# Mutating a nanobody against the antitoxin RelB

The target is the addiction module antitoxin RelB from the Parcubacteria group.

Target sequence: MALSEFATEYSPIVVTRDIPALDTFWRKAVRSAIKEKLMTQPDVFGSPLRQSLKGFWKLRVGDYRVVYKTRGRKVTIFAILHRERIYQEMQKRMIV

Starting nanobody, numbered sequentially: QVQLQESGGGLVQPGGSLRLSCAASGSISDQSTMGWYRQVPGKERELVATITDGGMTNFADSARGRFTISRGNAKNTVYLQMNNLKPEDTAVYYCWSLADPWDGSATWGQGTQVTVSS

The two are predicted to dock like this:
């Protein structure tokens, strides 16, 4: 196995709320994008977020965004949300 | 595959404490997320607390600050420490685990009754 492969970890809210809310099509699309892009080159395929979300990154998958951070060889997923909901929902999740 | 067994429920006075335990057994597969839901008769199950394999936690607003959740290092065990219990905490508490967040299949325990009453 190549050392460039990253492991993924999902925050509890993503597990209990975000993934279950995706329909079948988007669940498959987002899962594939995470595997192909974030588990391989998270710093190439994603873009850094700014302002109040500095330190987080986003990956675009259609109208959805995967919000994440990378530390070492681990990519932690903090949100999988429609692009219109990212800012407001991440603010809520960061407070609590 | 995986079976969950809760313990630690019971009757306690307001302000008291209980510690719930949940042991996973069966086929050995690491559980990526484990936690607790609770259900009051006539209402839907609600999240209480969750913990990932890496130690990230999430709590319902009603539990935050009063409950803690932990996971045993060498065991597929999760603990819920409940302090300052209130009558509103009376419910059946269910252990819950999910090995793969993408397949949607969760495993539930049988539930353990927690009753907070004077």
């Amino acid at each position: 196995m190549a050392l460039s492969e990253f492991a993924t970890e999902y925050s509890p809210i993503v597990v209990t709320r975000d993934i279950p809310a995706l329909d079948t099509f988007w669940r498959k699309a987002v899962r594939s994008a995470i595997k192909e892009k974030l588990m391989t080159q998270p710093d190439v395929f994603g873009s850094p977020l700014r302002q109040s979300l500095k330190g987080f990154w986003k990956l675009r998958v259609g109208d959805y965004r995967v919000v994440y951070k990378t530390r070492g060889r681990k990519v932690t997923i903090f949100a999988i949300l429609h692009r219109e909901r990212i800012y407001q929902e991440m603010q809520k999740r960061m407070i609590v | 595959q995986v079976q969950l067994q809760e313990s630690g429920g019971g009757l306690v006075q307001p302000g008291g404490s209980l510690r719930l335990s949940c042991a996973a057994s069966g086929s050995i597969s690491d559980q990526s997320t484990m936690g607790w839901y609770r259900q009051v008769p006539g209402k839907e199950r609600e999240l209480v607390a969750t913990i990932t394999d890496g130690g990230m936690t999430n709590f319902a607003d009603s539990a935050r600050g009063r409950f803690t959740i932990s996971r045993g290092n060498a065991k597929n065990t999760v603990y819920l420490q409940m302090n300052n219990l209130k009558p509103e905490d009376t419910a059946v508490y269910y252990c819950w685990s999910l090995a793969d967040p993408w397949d949607g299949s969760a495993t539930w325990g049988q539930g353990t009754q927690v009753t907070v009453s004077s």

All structures and binding effects here are computed, not measured.

## Step 1: Trp102Phe

In the nanobody's CDR3, Trp102 hydrogen-bonds to target Tyr10 and packs against Tyr10, Ile19, Arg27, Val30, Arg31, Ile34 and Ile80. What does a smaller aromatic ring do here?

The mutation is predicted to weaken binding sharply, so the starting design remains the baseline. Phenylalanine keeps most contacts but loses Ile80 and the hydrogen bond, suggesting that this largely hydrophobic pocket needs the indole's reach and NH group. Elsewhere, binder Asn58 leaves target Ile13, and binder Asp53 approaches the like-charged target Glu9.

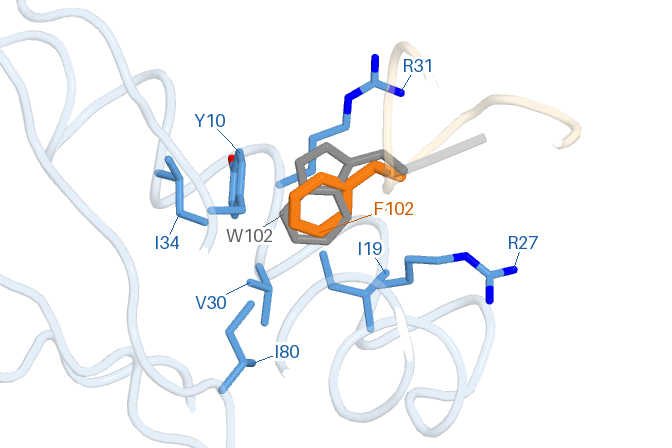
Trp102Phe is shown with the old side chain gray, the new one orange and target residues, including Tyr10 and Ile80, blue. Throughout, dashed lines are the polar contacts of just the one model drawn; the discussion ignores those that don't recur across predictions.

## Step 2: Ile28Leu

Ile28 in CDR1 makes no lasting contact with RelB. Does its shape matter?

Predicted binding is essentially unchanged, and the baseline keeps isoleucine. Leucine also stays clear of the target, which probably explains the indifference.

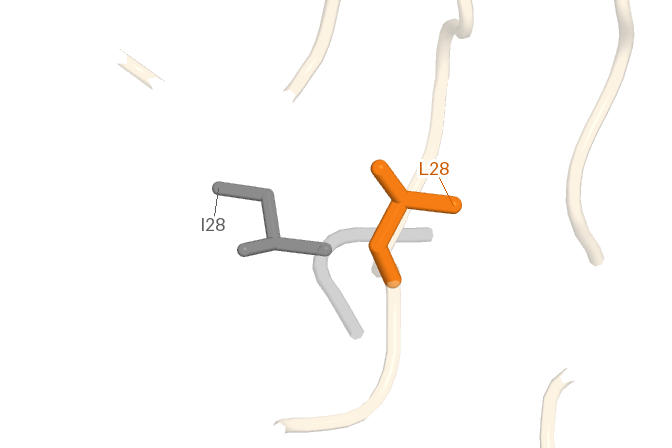
Ile28Leu is shown with the old binder laid onto the new pose and no target residue near enough to draw.

## Step 3: Pro101Ser

Pro101 in CDR3 rests against target Tyr10, Val15 and Ile19. How does a small polar residue compare?

Serine is predicted to weaken binding greatly and is discarded. No reliable binding pose emerges. Proline's ring restrains the backbone, so it may hold neighboring Trp102 in position.

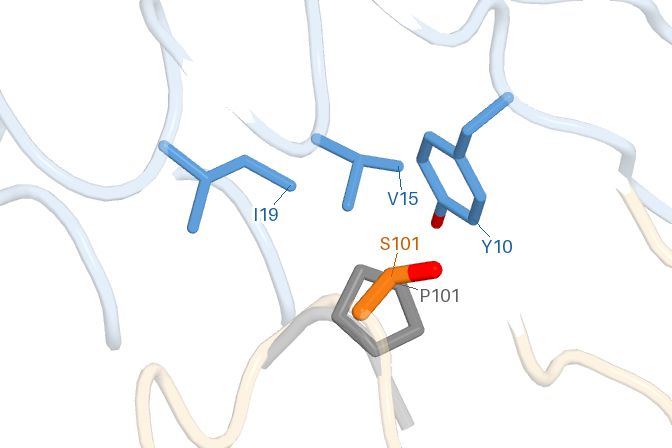
Pro101Ser is shown with target Tyr10, Val15 and Ile19.

## Step 4: Thr52Glu, Met56Arg and Trp102Met

In CDR2, Thr52 touches target Pro12, while Met56 lies against Glu9, Ser11, Pro12 and Thr76. What happens when both become charged and the pocket-filling Trp102 becomes methionine?

Together they are predicted to weaken binding severely, and the baseline stands. The complex has no dependable arrangement. Charges beside Pro12 or loss of the indole could be responsible, but their effects cannot be separated.

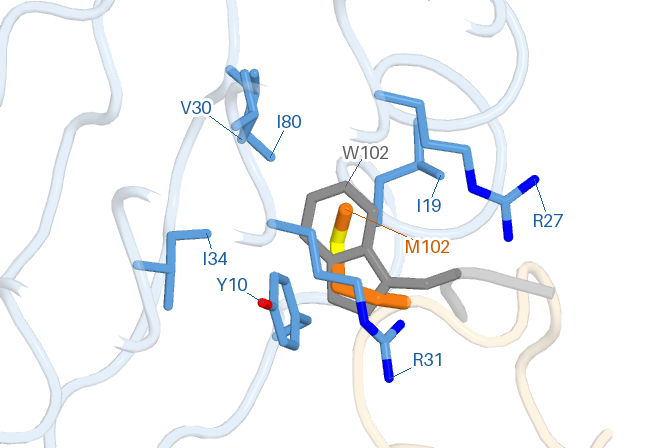
Trp102Met is shown with target residues including Tyr10, Ile19 and Ile80.

## Step 5: Thr33Ser, Gly54Arg and Thr57Asp

Thr33 in CDR1 contacts target Val15, and Gly54 and Thr57 in CDR2 graze Glu9 and Pro12, respectively. What follows from trimming the first and charging the other two?

The trio is predicted to weaken binding substantially and is dropped. With the nanobody's placement uncertain, contacts cannot show which mutation matters.

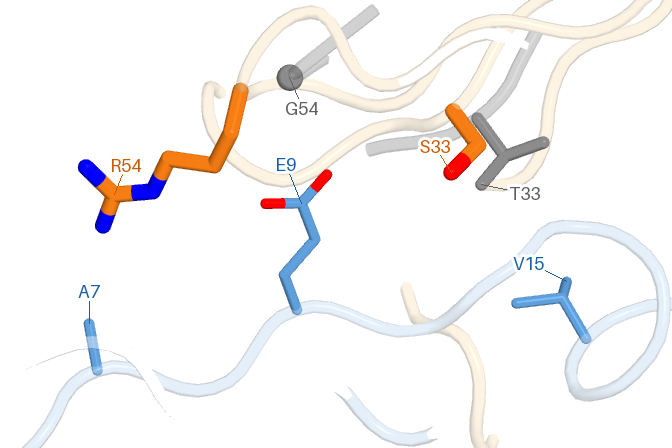
Gly54Arg and Thr33Ser are shown with target Ala7, Glu9 and Val15.

## Step 6: Pro101Phe

Pro101 meets a mostly nonpolar patch of target Tyr10, Val15 and Ile19. How does a larger hydrophobic side chain fare?

Phenylalanine is predicted to weaken binding markedly, so proline stays. Again there is no trustworthy pose. Since a small polar residue and a bulky nonpolar one both lose, proline's geometry looks more important than hydrophobicity alone.

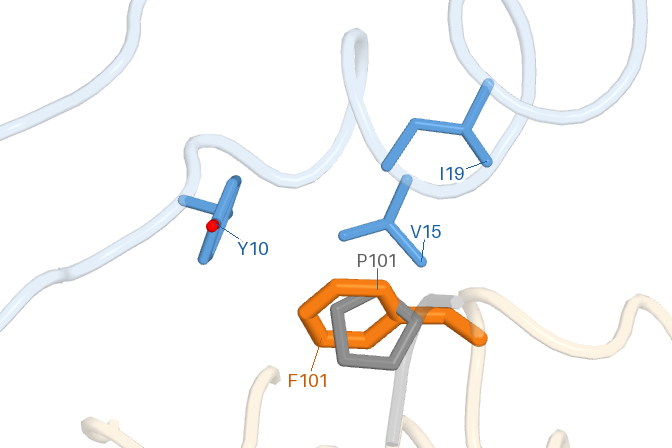
Pro101Phe is shown with target Tyr10, Val15 and Ile19.

## Step 7: Gly55Leu, Thr57Ala and Trp102Phe

In CDR2, Gly55 has no stable contact and Thr57 brushes target Pro12, while Trp102 fills its pocket. How do these mutations act together?

They are predicted to weaken binding greatly, and none is kept. Leu55 and Ala57 only skim target Glu9 and Pro12, and Phe102 again lacks Ile80 and the Tyr10 hydrogen bond. Binder Arg64 and Trp96 also lose target Val96 and Thr16, respectively. Step 1 suggests that Trp102Phe could suffice to explain the loss.

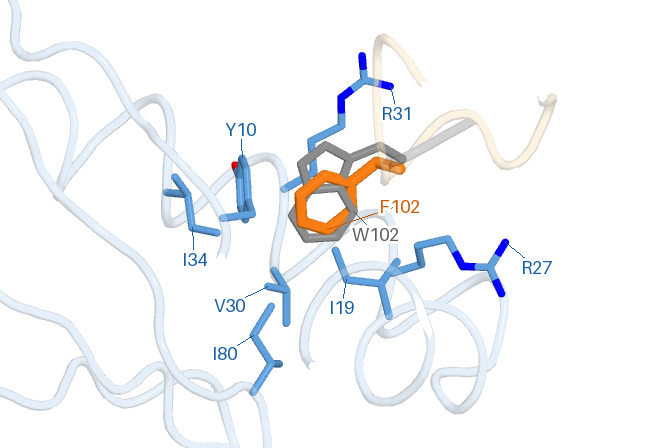
Trp102Phe is shown with target residues including Tyr10, Val30 and Ile80.

## Step 8: Pro101Thr

Threonine is compact and branched. What if it takes Pro101's place against target Tyr10, Val15 and Ile19?

This mutation is predicted to weaken binding steeply and is set aside. No convincing pose forms, consistent with a need for proline's backbone constraint, which similar size cannot supply.

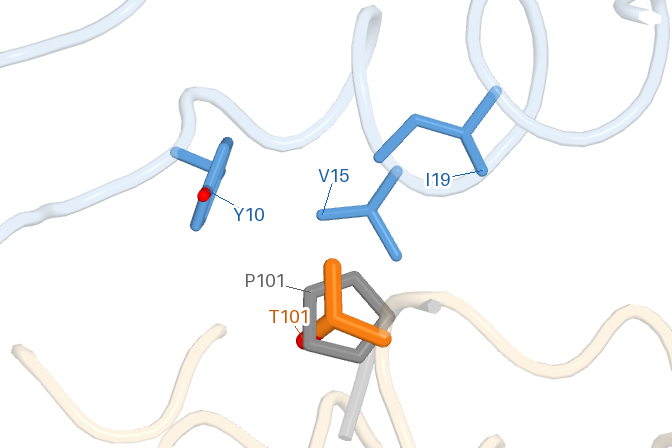
Pro101Thr is shown with target Tyr10, Val15 and Ile19.

## Step 9: Gly54Arg

Gly54 lightly touches the negatively charged target Glu9. What does a positive side chain do on its own?

Despite the opposite charges, arginine is predicted to weaken binding sharply, and glycine stays. The pose becomes uncertain. CDR2 may need glycine's small size or backbone freedom, and this mutation alone could account for step 5.

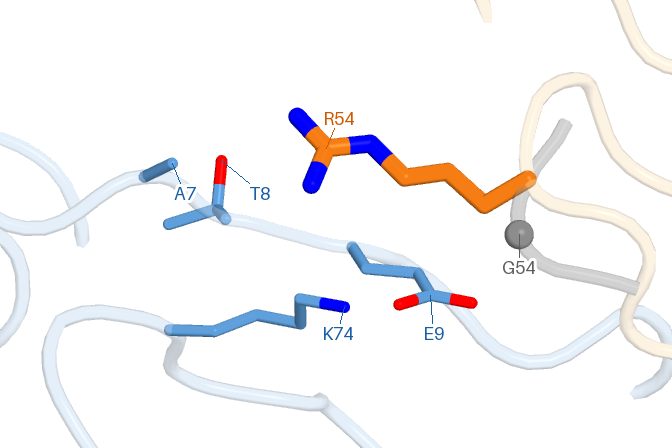
Gly54Arg is shown with target Ala7, Thr8, Glu9 and Lys74.

## Step 10: Ala99Asp, Gly104Leu and Ala106Lys

None of these three CDR3 residues has a persistent target contact. What comes of enlarging them all?

The combination is predicted to strengthen binding and becomes the baseline. Leu104 packs against target Pro20 and Arg27, and binder Thr50 gains contact with target Pro12, while Asp99 and Lys106 remain unengaged. Added nonpolar packing is a plausible reason, although no single mutation can be credited.

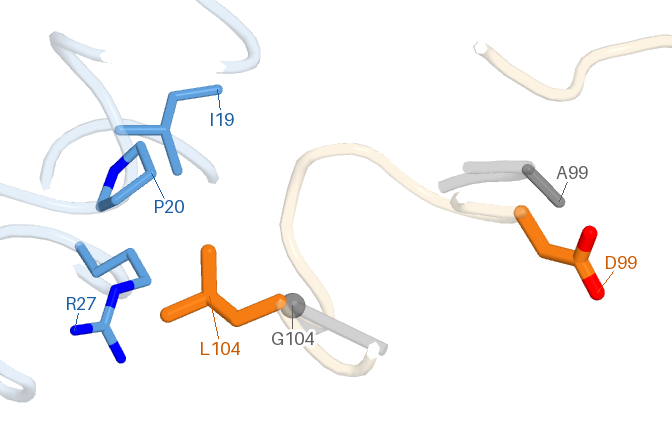
Gly104Leu and Ala99Asp are shown with target Ile19, Pro20 and Arg27.

## Step 11: Asp100Gly

Asp100 in CDR3 forms a salt bridge with target Arg31. What is the effect of removing its side chain?

Removal is predicted to strengthen binding, and Gly100 joins the baseline. The salt bridge disappears and glycine makes no steady contact, so contacts do not explain the gain. Glycine might ease loop strain or remove repulsion with neighboring Asp99.

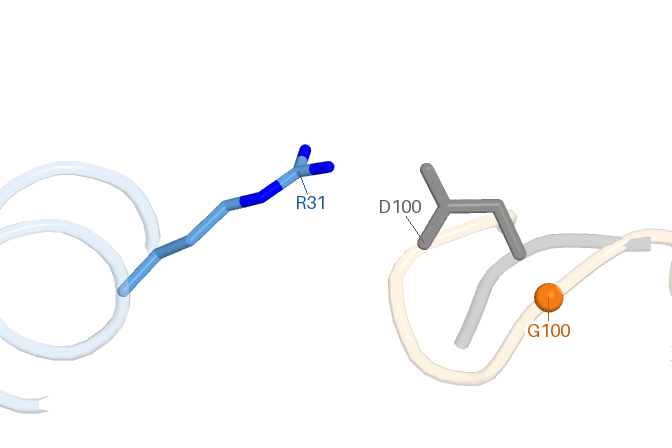
Asp100Gly is shown with target Arg31.

## Step 12: Asn58Asp, Pro101Ser and Leu104Phe

Asn58 in CDR2 contacts target Pro12 and Ile13, Pro101 now packs only against Tyr10, and Leu104 covers Pro20 and Arg27. How does replacing all three turn out?

The set is predicted to weaken binding heavily and is rejected. Phe104 adds target Ile19, but Asp58 loses Ile13, Ser101 merely grazes Arg31, and binder Arg64 leaves target Val96. Given step 3, losing proline is the likeliest cause.

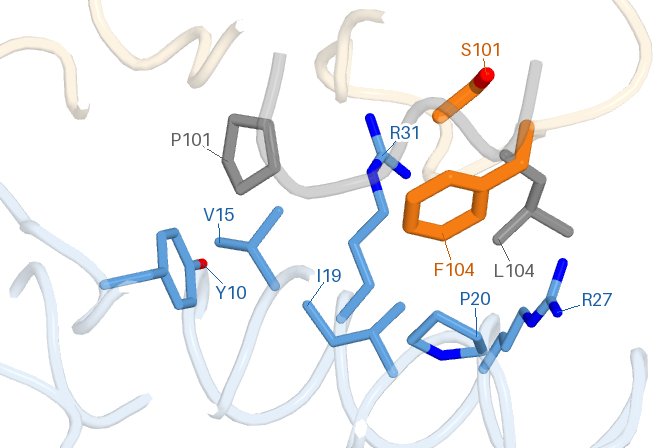
Leu104Phe and Pro101Ser are shown with target residues including Tyr10, Ile19, Pro20 and Arg27.

## Step 13: Pro101Val

Pro101 leans on target Tyr10. How does valine, also small and nonpolar, compare?

Valine is predicted to weaken binding greatly, leaving the baseline as it is. It touches both Tyr10 and Val15, so lost packing is a poor explanation. As with the other replacements, the missing ring is the likely problem.

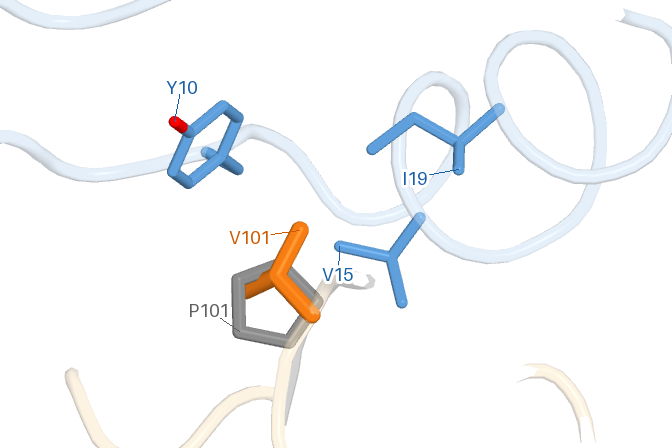
Pro101Val is shown with target Tyr10, Val15 and Ile19.

## Step 14: Asn58Asp

Asn58 lies against target Pro12 and Ile13. What does adding a negative charge do by itself?

Predicted binding stays about level, and asparagine is retained. The similarly shaped aspartate preserves both contacts, so it is unlikely to have driven the loss in step 12.

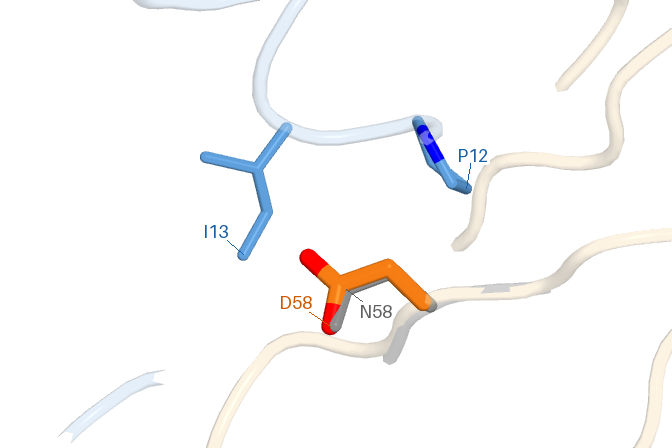
Asn58Asp is shown with target Pro12 and Ile13.

## Step 15: Thr33Val

Thr33 sits against Val15 on a target helix. What happens when its hydroxyl becomes a methyl group?

Valine is predicted to strengthen binding and enters the baseline. It still contacts Val15, so the benefit probably comes from better matched chemistry: the branched shape remains, without a polar group against a hydrophobic neighbor.

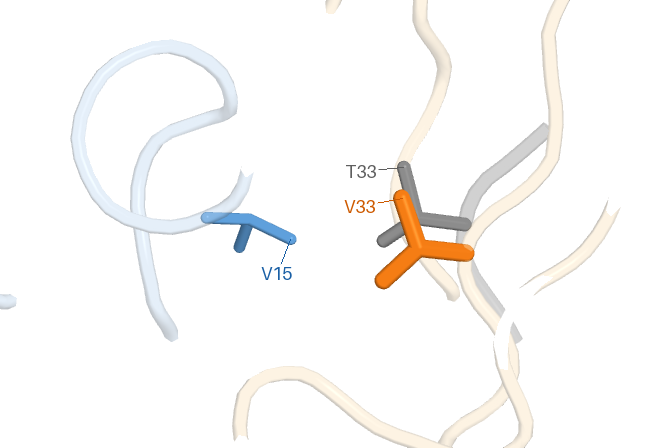
Thr33Val is shown with target Val15.

## Step 16: Trp102Arg

Trp102 hydrogen-bonds to target Tyr10 in the pocket lined by Ile19, Val30, Ile34 and Ile80. How does another large hydrogen-bond donor behave?

Arginine is predicted to weaken binding severely and is not adopted. No reliable pose results. Its charge probably suits neither the hydrophobic lining nor nearby target Arg27 and Arg31.

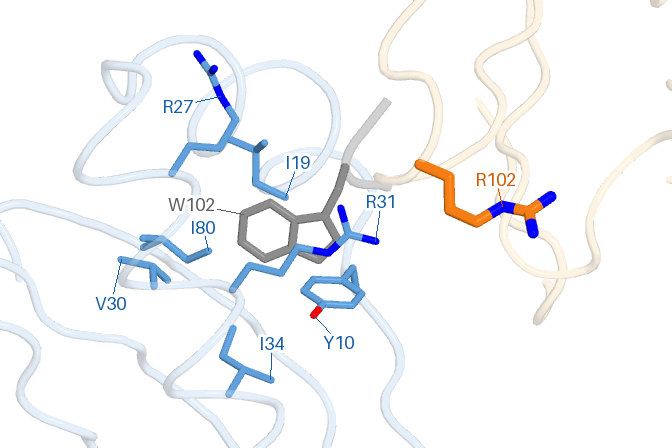
Trp102Arg, laid onto the earlier design's pose, is shown with target residues including Tyr10, Arg27 and Arg31.

## Step 17: Gln31Glu, Asn58Asp and Trp102Leu

Gln31 in CDR1 has no regular target partner, Asn58 touches Pro12 and Ile13, and Trp102 occupies the pocket. What is the net effect of these mutations?

They are predicted to weaken binding by a wide margin, and the baseline holds. Glu31 gains a hydrogen bond to target Thr8 and binder Leu104 reaches target Ile19, while Asp58 loses Ile13. Leu102 keeps only Tyr10, Ile19 and Arg31, without the hydrogen bond. An underfilled pocket is the likeliest cause, though it is not isolated.

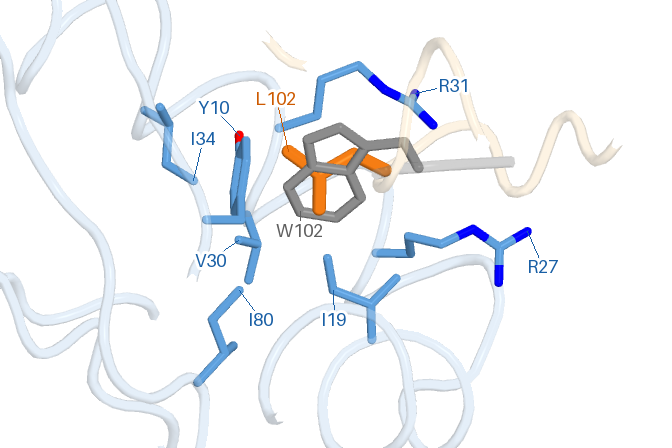
Trp102Leu is shown with target residues including Tyr10, Ile19 and Arg31.

## Step 18: Asn58Ser, Pro101Val and Trp102Arg

Asn58 contacts target Pro12 and Ile13, Pro101 meets Tyr10, and Trp102 sits in the adjoining pocket. What do these replacements do in combination?

The result is predicted to weaken binding drastically and is discarded. No credible pose remains. Both CDR3 mutations are unfavorable alone, so little can be inferred about Ser58.

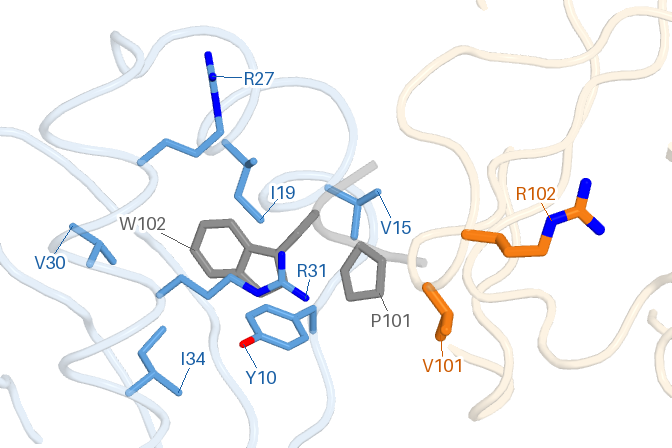
Trp102Arg and Pro101Val, laid onto the earlier design's pose, are shown with target residues including Tyr10, Val15 and Ile19.

## What RelB wants from a binder

The best design is the baseline from step 15, carrying Thr33Val, Ala99Asp, Asp100Gly, Gly104Leu and Ala106Lys. It is predicted to bind far more strongly than the start, with a confidently modelled interface.

Its sequence: QVQLQESGGGLVQPGGSLRLSCAASGSISDQSVMGWYRQVPGKERELVATITDGGMTNFADSARGRFTISRGNAKNTVYLQMNNLKPEDTAVYYCWSLDGPWDLSKTWGQGTQVTVSS

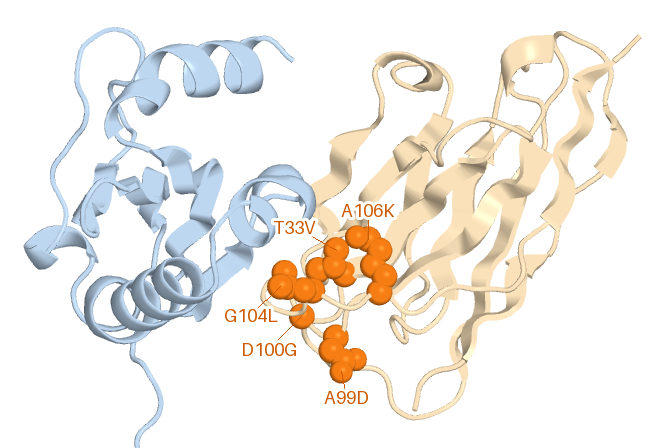
The final complex shows the target in pale blue, the binder in pale orange and side chains differing from the start as orange spheres.

The predictions favor tryptophan at binder position 102, filling the pocket and hydrogen-bonding to target Tyr10, with a rigid proline before it and glycine rather than aspartate at 100. They also favor nonpolar cover for the target's helices: valine at 33 against Val15 and, less certainly, leucine at 104 against Pro20 and Arg27.

Binder Thr50, Thr52, Met56 and Asn58 surround target Pro12, with aspartate tolerated at 58, while binder Leu47 and Trp96 meet target Thr16.

The predictions argue against replacing Pro101, putting a smaller or charged side chain at 102, and swapping Gly54 for arginine. Here they favor loop shape and hydrophobic fit over pairing opposite charges.